Q: The target is a GNAT family acetyltransferase from Flavobacteriaceae, possibly just one domain of it, and the starting design is a 63-residue minibinder.

Target: MVRAKHEHKQLVVDILSKSFEKNMSVNFVVNGDTDKIPKLIAYCFDVGIEQGAVFVSDDQNAAAIILFPEKKNTTIKSIIRDMSLAFNVISIGRVLTVMRREKLIKSKQPQSPFIHLWYIGVYPEKTRKGVGSNLLNEVIQFCDTQAKDIYLETSNERNINFYLKHGFVHFDSIKEGLPYDLMLFMRNKLDVL

Starting design: STEEEFEEAMEELKFAYMIGKRAIDRSGMNREQKRKAKKKLDEIMEIFYERAKEAFEKEEKKQ

Backbone model:
Amino acid sequence: MVRAKHEHKQLVVDILSKSFEKNMSVNFVVNGDTDKIPKLIAYCFDVGIEQGAVFVSDDQNAAAIILFPEKKNTTIKSIIRDMSLAFNVISIGRVLTVMRREKLIKSKQPQSPFIHLWYIGVYPEKTRKGVGSNLLNEVIQFCDTQAKDIYLETSNERNINFYLKHGFVHFDSIKEGLPYDLMLFMRNKLDVL
Amino acid sequence: STEEEFEEAMEELKFAYMIGKRAIDRSGMNREQKRKAKKKLDEIMEIFYERAKEAFEKEEKKQ
């Protein structure tokens, strides 16, 4: 995998927008307006570059965004970016609803140090070739060099076995306060057996 | 600079407020629905203003 820079933004946005087109968590944010998904992913890319890392597979068919929660930094520029998301992607009438979701999710996140696997996806036409598993393995290897656990959230039940096969453990769910079920997973950095 | 960034945030907020208010006024909503929508808009503006102000004050204390 390659660690993405600003020149990879269009590629990552294309991969993840197509990968998450029917995703319930993403569609909650855009209120089912799939034309706004690329703008949401562009926002997430910028956050990932600033507060985490972004990766692209060697064949350029898969991408991932991770966050380092300890690098979260609220600045005037980050507030301007959040305002743009709120008014251009979410819409005024739904901003408070989306903020309540984010607060609920944050309240359930682990208290111990972790790397947040925020997005991982592959072009839909490339899903059968192990590209996603290869990228996830490389991301896990990177996270292990950082000596940190990996945390993720998913609303997609089809991905449960995918994460279990890579050593993730389902430790909690959010079934109340959302129009969908959200599953919380953790992988320990020393989970070798 | 920090002051220039804060002024940019205030201009973005002002612009967003004007757009939001205009959209509410031009909607097909009744008078009570428009009043409630404007109240939500005001609440959202206040949230972003307070966050920008806090970020500005925090950055000034680092001087």
């Amino acid at each position: 995998m390659v660690r993405a820079k600003h020149e990879h933004k269009q590629l990552v946005v294309d991969i993840l927008s197509k990968s998450f087109e029917k995703n319930m968590s993403v569609n909650f944010v855009v209120n089912g307006d799939t034309d706004k998904i690329p703008k949401l992913i562009a926002y997430c890319f910028d956050v990932g570059i600033e507060q985490g890392a972004v990766f692209v597979s060697d064949d350029q068919n898969a991408a991932a965004i991770i966050l380092f929660p300890e690098k979260k930094n609220t600045t005037i520029k980050s507030i301007i970016r959040d305002m743009s998301l709120a008014f251009n992607v979410i819409s005024i009438g739904r901003v408070l609803t989306v903020m309540r979701r984010e607060k609920l999710i944050k309240s359930k996140q682990p208290q111990s140090p972790f790397i947040h696997l925020w997005y991982i996806g592959v072009y839909p036409e490339k899903t059968r070739k192990g590209v996603g598993s290869n990228l996830l393995n490389e991301v896990i290897q990177f996270c292990d060099t950082q000596a940190k656990d990996i945390y993720l959230e998913t609303s997609n039940e089809r991905n449960i076995n995918f994460y279990l096969k890579h050593g993730f453990v389902h430790f909690d769910s959010i079934k109340e306060g959302l129009p969908y079920d959200l599953m919380l997973f953790m992988r320990n950095k020393l989970d070798v057996l | 600079s920090t002051e220039e960034e804060f002024e940019e945030a205030m201009e973005e907020l002002k612009f967003a407020y004007m757009i939001g208010k205009r959209a509410i006024d031009r909607s097909g909503m009744n008078r009570e629905q428009k009043r409630k929508a404007k109240k939500k808009l005001d609440e959202i503006m206040e949230i972003f203003y307070e966050r920008a102000k806090e970020a500005f004050e925090k950055e000034e204390k680092k001087q």

How does the binder sit on the target?

A: Two binder helices lie against a largely hydrophobic stretch of it. From helix 1, E5, E8, A9, L13 and A16 run along target I76, K77, I80, M83 and F87. Helix 2 reaches from target I92 and L96 across to T75 and I76, with binder F48 in the middle. These structures are computed, and every effect described comes from a prediction model's scoring of the interface, with nothing measured.

Q: Each round edits the best binder so far, the baseline. What happens in round 1, with E5M?

A: Binder E5 rests against target I76 and K77 and forms a salt bridge with the lysine. The edit underperforms in silico, and the binder can no longer be placed reliably. Methionine has no charge, so losing the salt bridge is a likely cause.

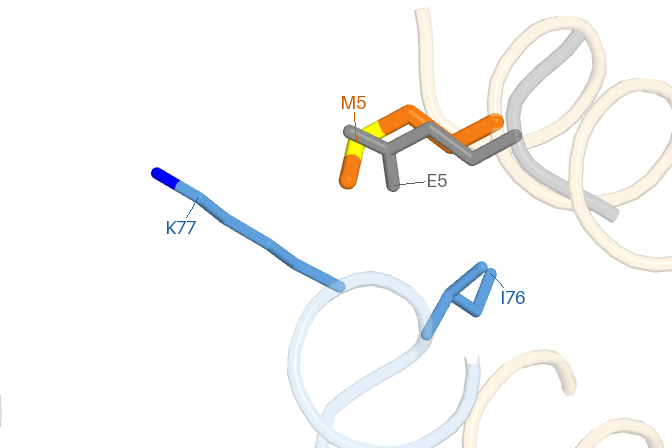
E5M beside target I76 and K77, with the old side chain gray, the new one orange and target residues blue. These views use one predicted model apiece and draw its polar contacts as dashes; the description keeps to bonds found in a majority of the models.

Q: Round 2 is F6Y+L13A. What do those positions do?

A: Both are in helix 1, where F6 grazes target I76 and L13 leans on target M83. The pair is a predicted loss, with no dependable binding pose. Alanine probably leaves M83 less covered, though the two edits cannot be separated here.

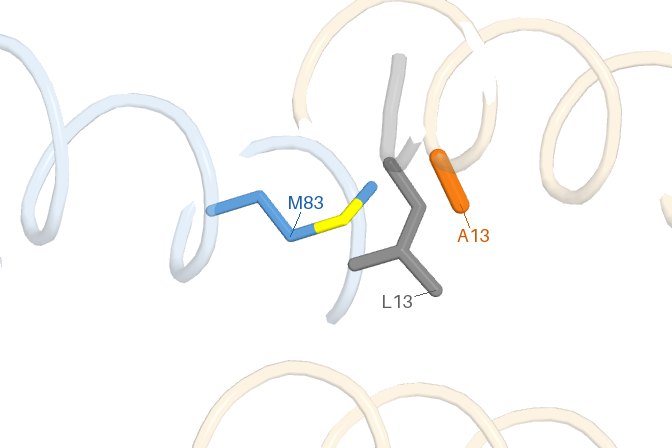
L13A beside target M83.

Q: And F48I in round 3?

A: The ring of F48, on helix 2, meets target D82, M83, A86, F87 and M99. This variant is expected to be a weaker binder, and its placement is uncertain. Isoleucine is still hydrophobic, but presumably too compact to span the same surface.

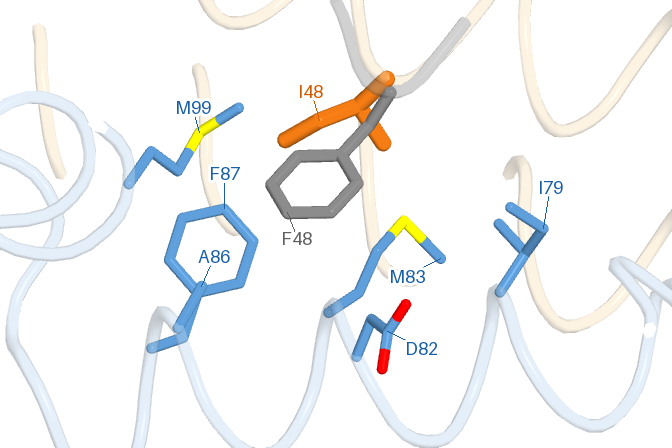
F48I among target I79, D82, M83, A86, F87 and M99.

Q: What about E8D in round 4?

A: E8, on helix 1, lies against target I80. The edit is inferior by the score and leaves the pose unresolved. Aspartate keeps the charge but is one methylene shorter, which suggests that glutamate's reach matters here.

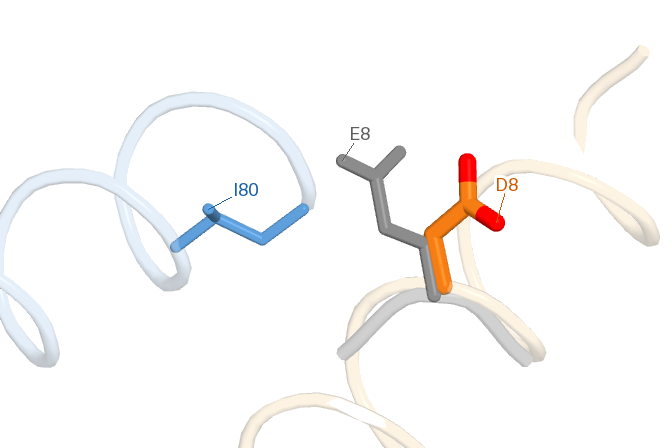
E8D beside target I80.

Q: Round 5 tries L41F. How does it fare?

A: L41, on helix 2, touches I92 in a target loop. Phenylalanine underperforms in silico, with no trustworthy contacts to inspect. Its larger, rigid ring may fit poorly where leucine sits.

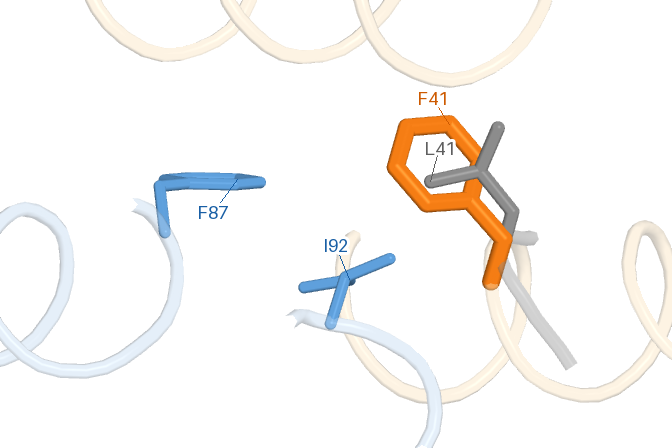
L41F near target F87 and I92.

Q: What does E43I do in round 6?

A: E43, on helix 2, sits against target L96. The edit brings a predicted gain and becomes the baseline. I43 meets the same leucine, so the likely benefit is a better chemical match, with a hydrophobic side chain replacing a charged one beside a nonpolar partner.

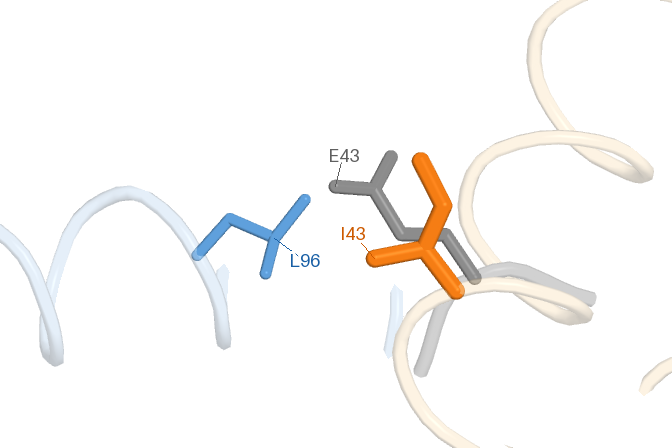
E43I beside target L96.

Q: Round 7 adds R51N+A55D. What follows?

A: On helix 2, R51 lies along target I79, and A55 nestles against target T75 and I76. The variant is expected to be a much weaker binder and has no settled pose. Asparagine lacks arginine's long aliphatic stem, while aspartate brings charge close to I76. Either could be responsible.

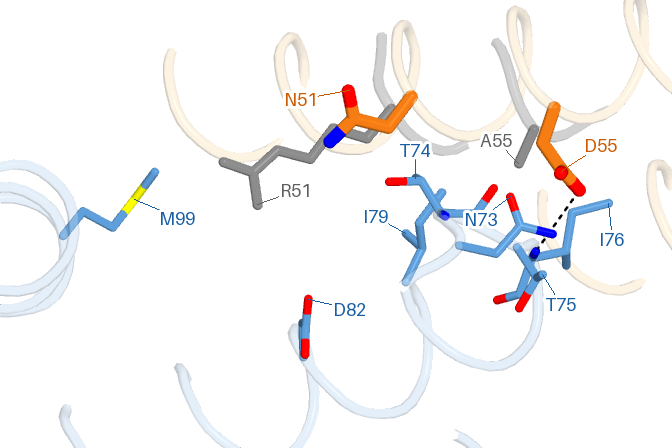
R51N+A55D with nearby target residues, including T75, I76, I79 and D82.

Q: And A9G in round 8?

A: The methyl group of A9, on helix 1, touches target I80. Removing it causes a large predicted loss, and the binder's position becomes uncertain. Glycine offers less packing surface and tends to loosen helices, costs that this particular baseline apparently cannot absorb.

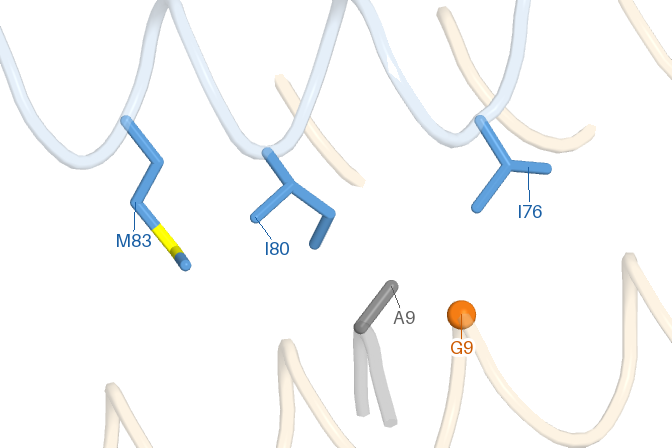
A9G near target I76, I80 and M83.

Q: Round 9 repeats L41F, now alongside I43. What is the result?

A: L41 still contacts target I92. The edit is far inferior by the score, again without a reliable pose. Losses in both backgrounds suggest that this spot suits leucine's shape better than the ring's.

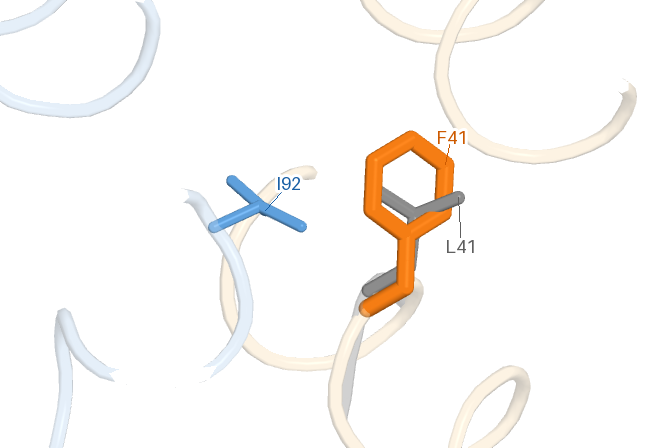
L41F beside target I92.

Q: What about A52L in round 10?

A: A52, on helix 2, only just reaches target I76 and I79. Leucine outperforms it by a wide margin in silico and joins E43I in the baseline. L52 packs against both isoleucines, probably filling space that alanine leaves empty. Elsewhere, binder L13 picks up target F87, while binder E8 loses its contact with target I80.

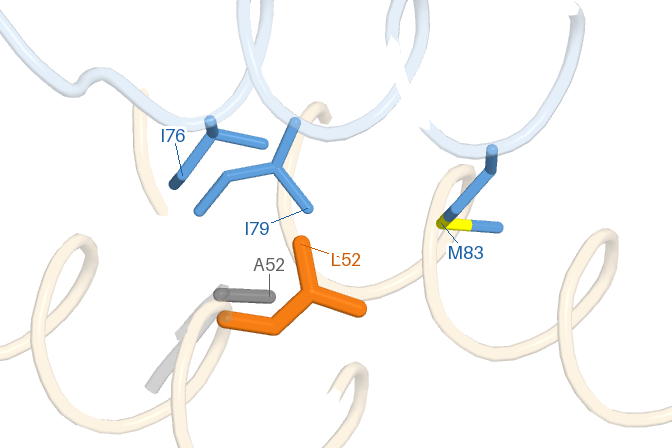
A52L near target I76, I79 and M83.

Q: Round 11 is F6Y+E12Y. How does that compare?

A: On helix 1, F6 brushes target I76, and E12 has only glancing contact with target I80 and M83. The score is about level, so the baseline stays. Y6 packs against I76, and Y12 lies on target M83 and S84 with a hydrogen bond to N88. Binder I44 also gains target F87, and L52 gains M83. The added contacts do not explain the flat result.

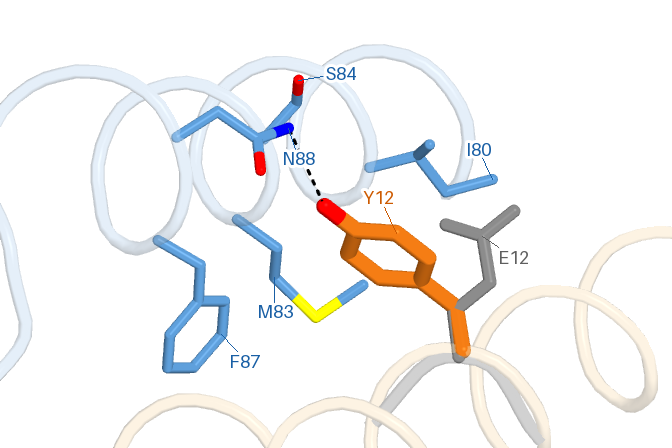
E12Y among target I80, M83, S84, F87 and N88.

Q: And F6A+F48H in round 12?

A: F6 skims target I76, while F48 covers target D82, M83, A86 and F87 in this baseline. The predicted loss is large, and no clear pose emerges. Histidine's smaller, more polar ring is the likelier cause, given the F48I result, but F6A may contribute.

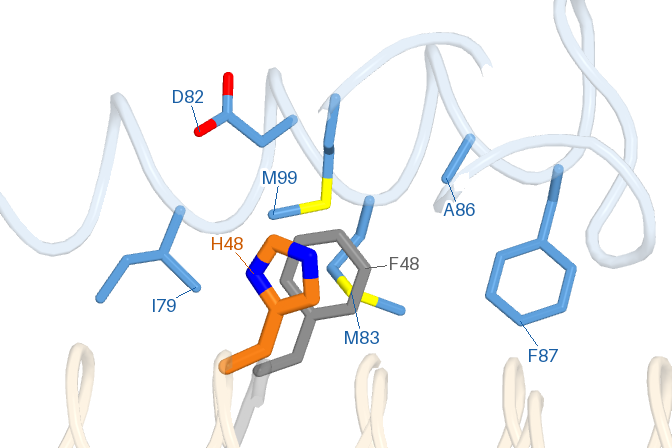
F48H among target I79, D82, M83, A86, F87 and M99.

Q: Round 13 brings E5I+E59Y. What are those glutamates doing?

A: E5 touches target I76 and pairs with K77. E59, on helix 2, rests on target T75 and I76 and hydrogen bonds to the I76 backbone. The variant underperforms badly in silico. I5 keeps the I76 contact without the salt bridge, and Y59 finds no consistent partner. Binder F6 gains I76, while L13 loses target F87. The missing polar links plausibly explain the drop, though their shares are unknown.

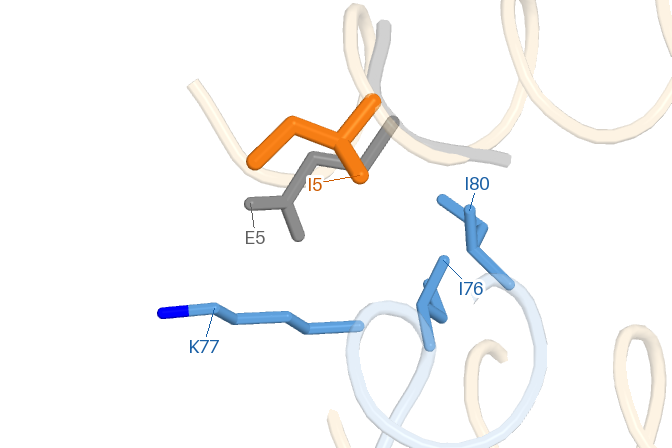
E5I near target I76, K77 and I80.

Q: What happens with T2I+I44V in round 14?

A: T2, on helix 1, hardly reaches target I76, while I44, on helix 2, sits among target I92, V95 and L96. Predicted binding is essentially unchanged, and neither edit is carried forward. Binder I2 and F6 now pack against I76, while E5 and E59 stop doing so. V44 keeps V95 and L96 but loses I92. These shifts may offset each other.

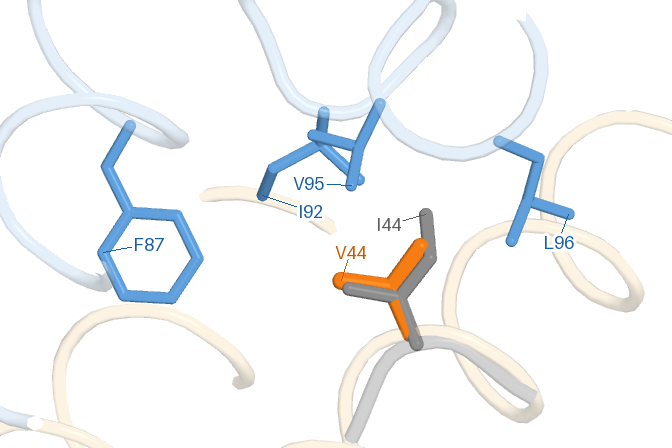
I44V near target F87, I92, V95 and L96.

Q: And I44Q alone, in round 15?

A: This replaces the same isoleucine, set against target I92, V95 and L96. The design is expected to be a far weaker binder. Q44 still meets I92 and V95, but binder I43 loses target L96, I47 loses M99, and L13 loses F87. A new salt bridge from binder R51 to target D82 does not compensate. The polar amide probably unsettles this hydrophobic cluster.

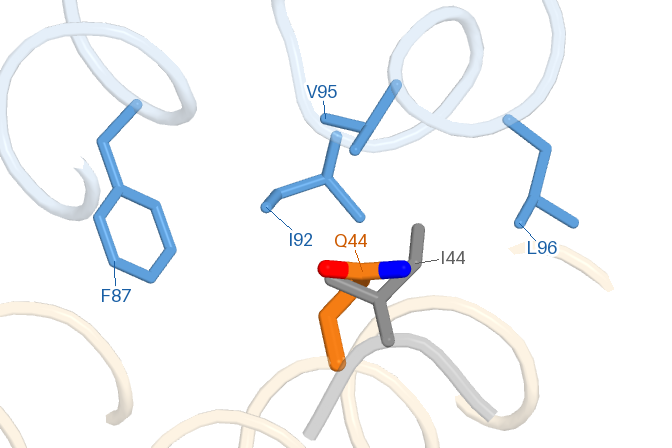
I44Q near target F87, I92, V95 and L96.

Q: Round 16 is N30S. Where does that sit?

A: N30 is in a binder loop and has no lasting contact with the target. The edit scores about the same, leaving the baseline in place. Serine makes no steady contact either, which is presumably why it matters so little.

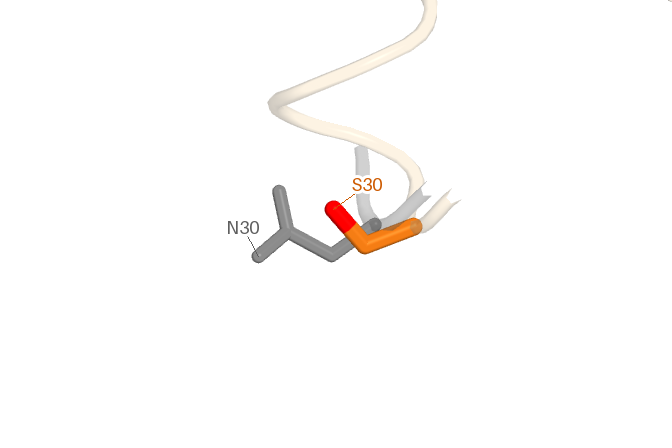
N30S, with no target residue close enough to be drawn.

Q: What about E5K+I44N in round 17?

A: E5 contacts target I76 and bridges to K77, and I44 contacts target I92, V95 and L96. The pair is far inferior by the score, with no credible placement. Lysine would face a like charge, and asparagine would put a polar group among hydrophobic ones. Both explanations fit earlier rounds, but neither is isolated.

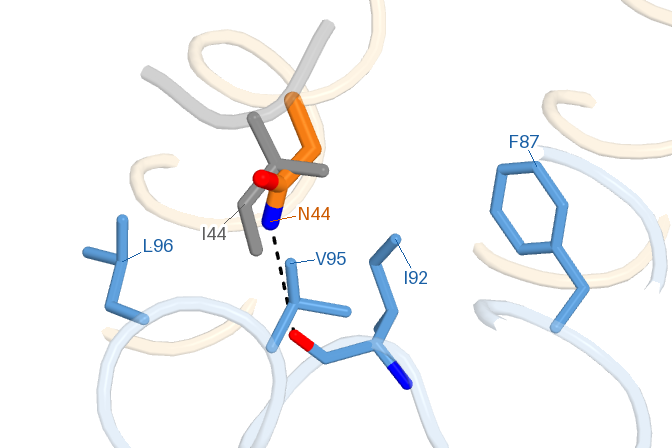
I44N near target F87, I92, V95 and L96.

Q: Round 18 combines A9G+I44V. How does it fare?

A: A9 rests on target I80, and I44 on target I92, V95 and L96. The combination outperforms the baseline in silico and is kept. V44 retains those partners, while G9 only grazes target I80 and M83. Binder E8 regains I80, and L52 adds M83. Smaller side chains may let the helices settle differently now that L52 is present. Neither edit can take the credit alone, since A9G is a large predicted loss on an earlier baseline and I44V makes little difference alongside T2I.

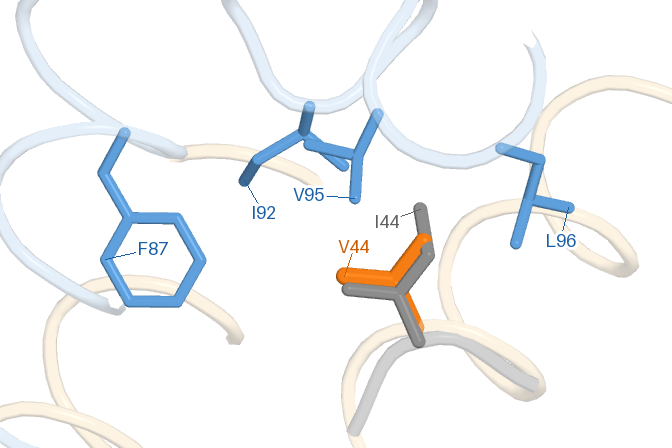
I44V with target F87, I92, V95 and L96.

Q: Which design is best overall?

A: The one carrying A9G+E43I+I44V+A52L: STEEEFEEGMEELKFAYMIGKRAIDRSGMNREQKRKAKKKLDIVMEIFYERLKEAFEKEEKKQ

It is expected to be a much stronger binder than the starting design, and its interface is predicted with confidence.

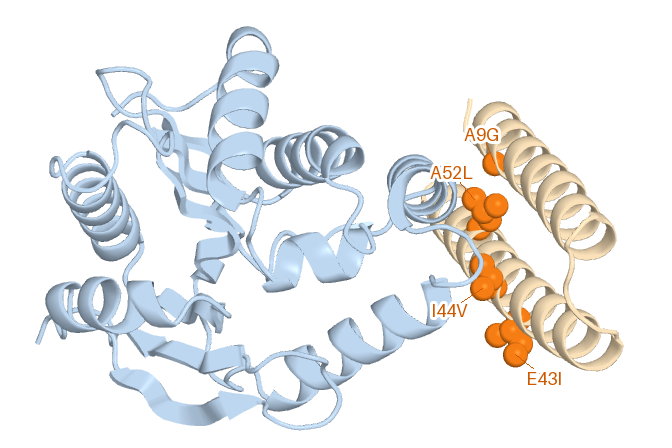
The whole final complex, with the target pale blue, the binder pale orange and side chains that differ from the start as orange spheres.

Q: So what does this target want from a binder?

A: The predictions favor a closely fitted hydrophobic face, mostly on helix 2. At its center, binder F48 spreads an aromatic ring over target M83, A86, F87 and M99, with L13 supporting it from helix 1. On one side, binder position 52 does much better with leucine than alanine, near target I79 and M83. On the other, target I92, V95 and L96 suit branched aliphatic partners: leucine at binder position 41, isoleucine at 43, and valine or isoleucine at 44.

At the edge, the predictions favor keeping binder E5 for its salt bridge to target K77, the full length of E8 beside target I80 and, less certainly, E59 for its hydrogen bond to the target I76 backbone.

They disfavor polar amides at binder position 44, phenylalanine at 41, smaller replacements for F48, and the pair R51N+A55D. Glycine at 9 is favored only in the design that also has V44 and L52, so it should not be assumed to transfer. Extra contacts from positions 2, 6 and 12 bring no predicted gain in the combinations tried.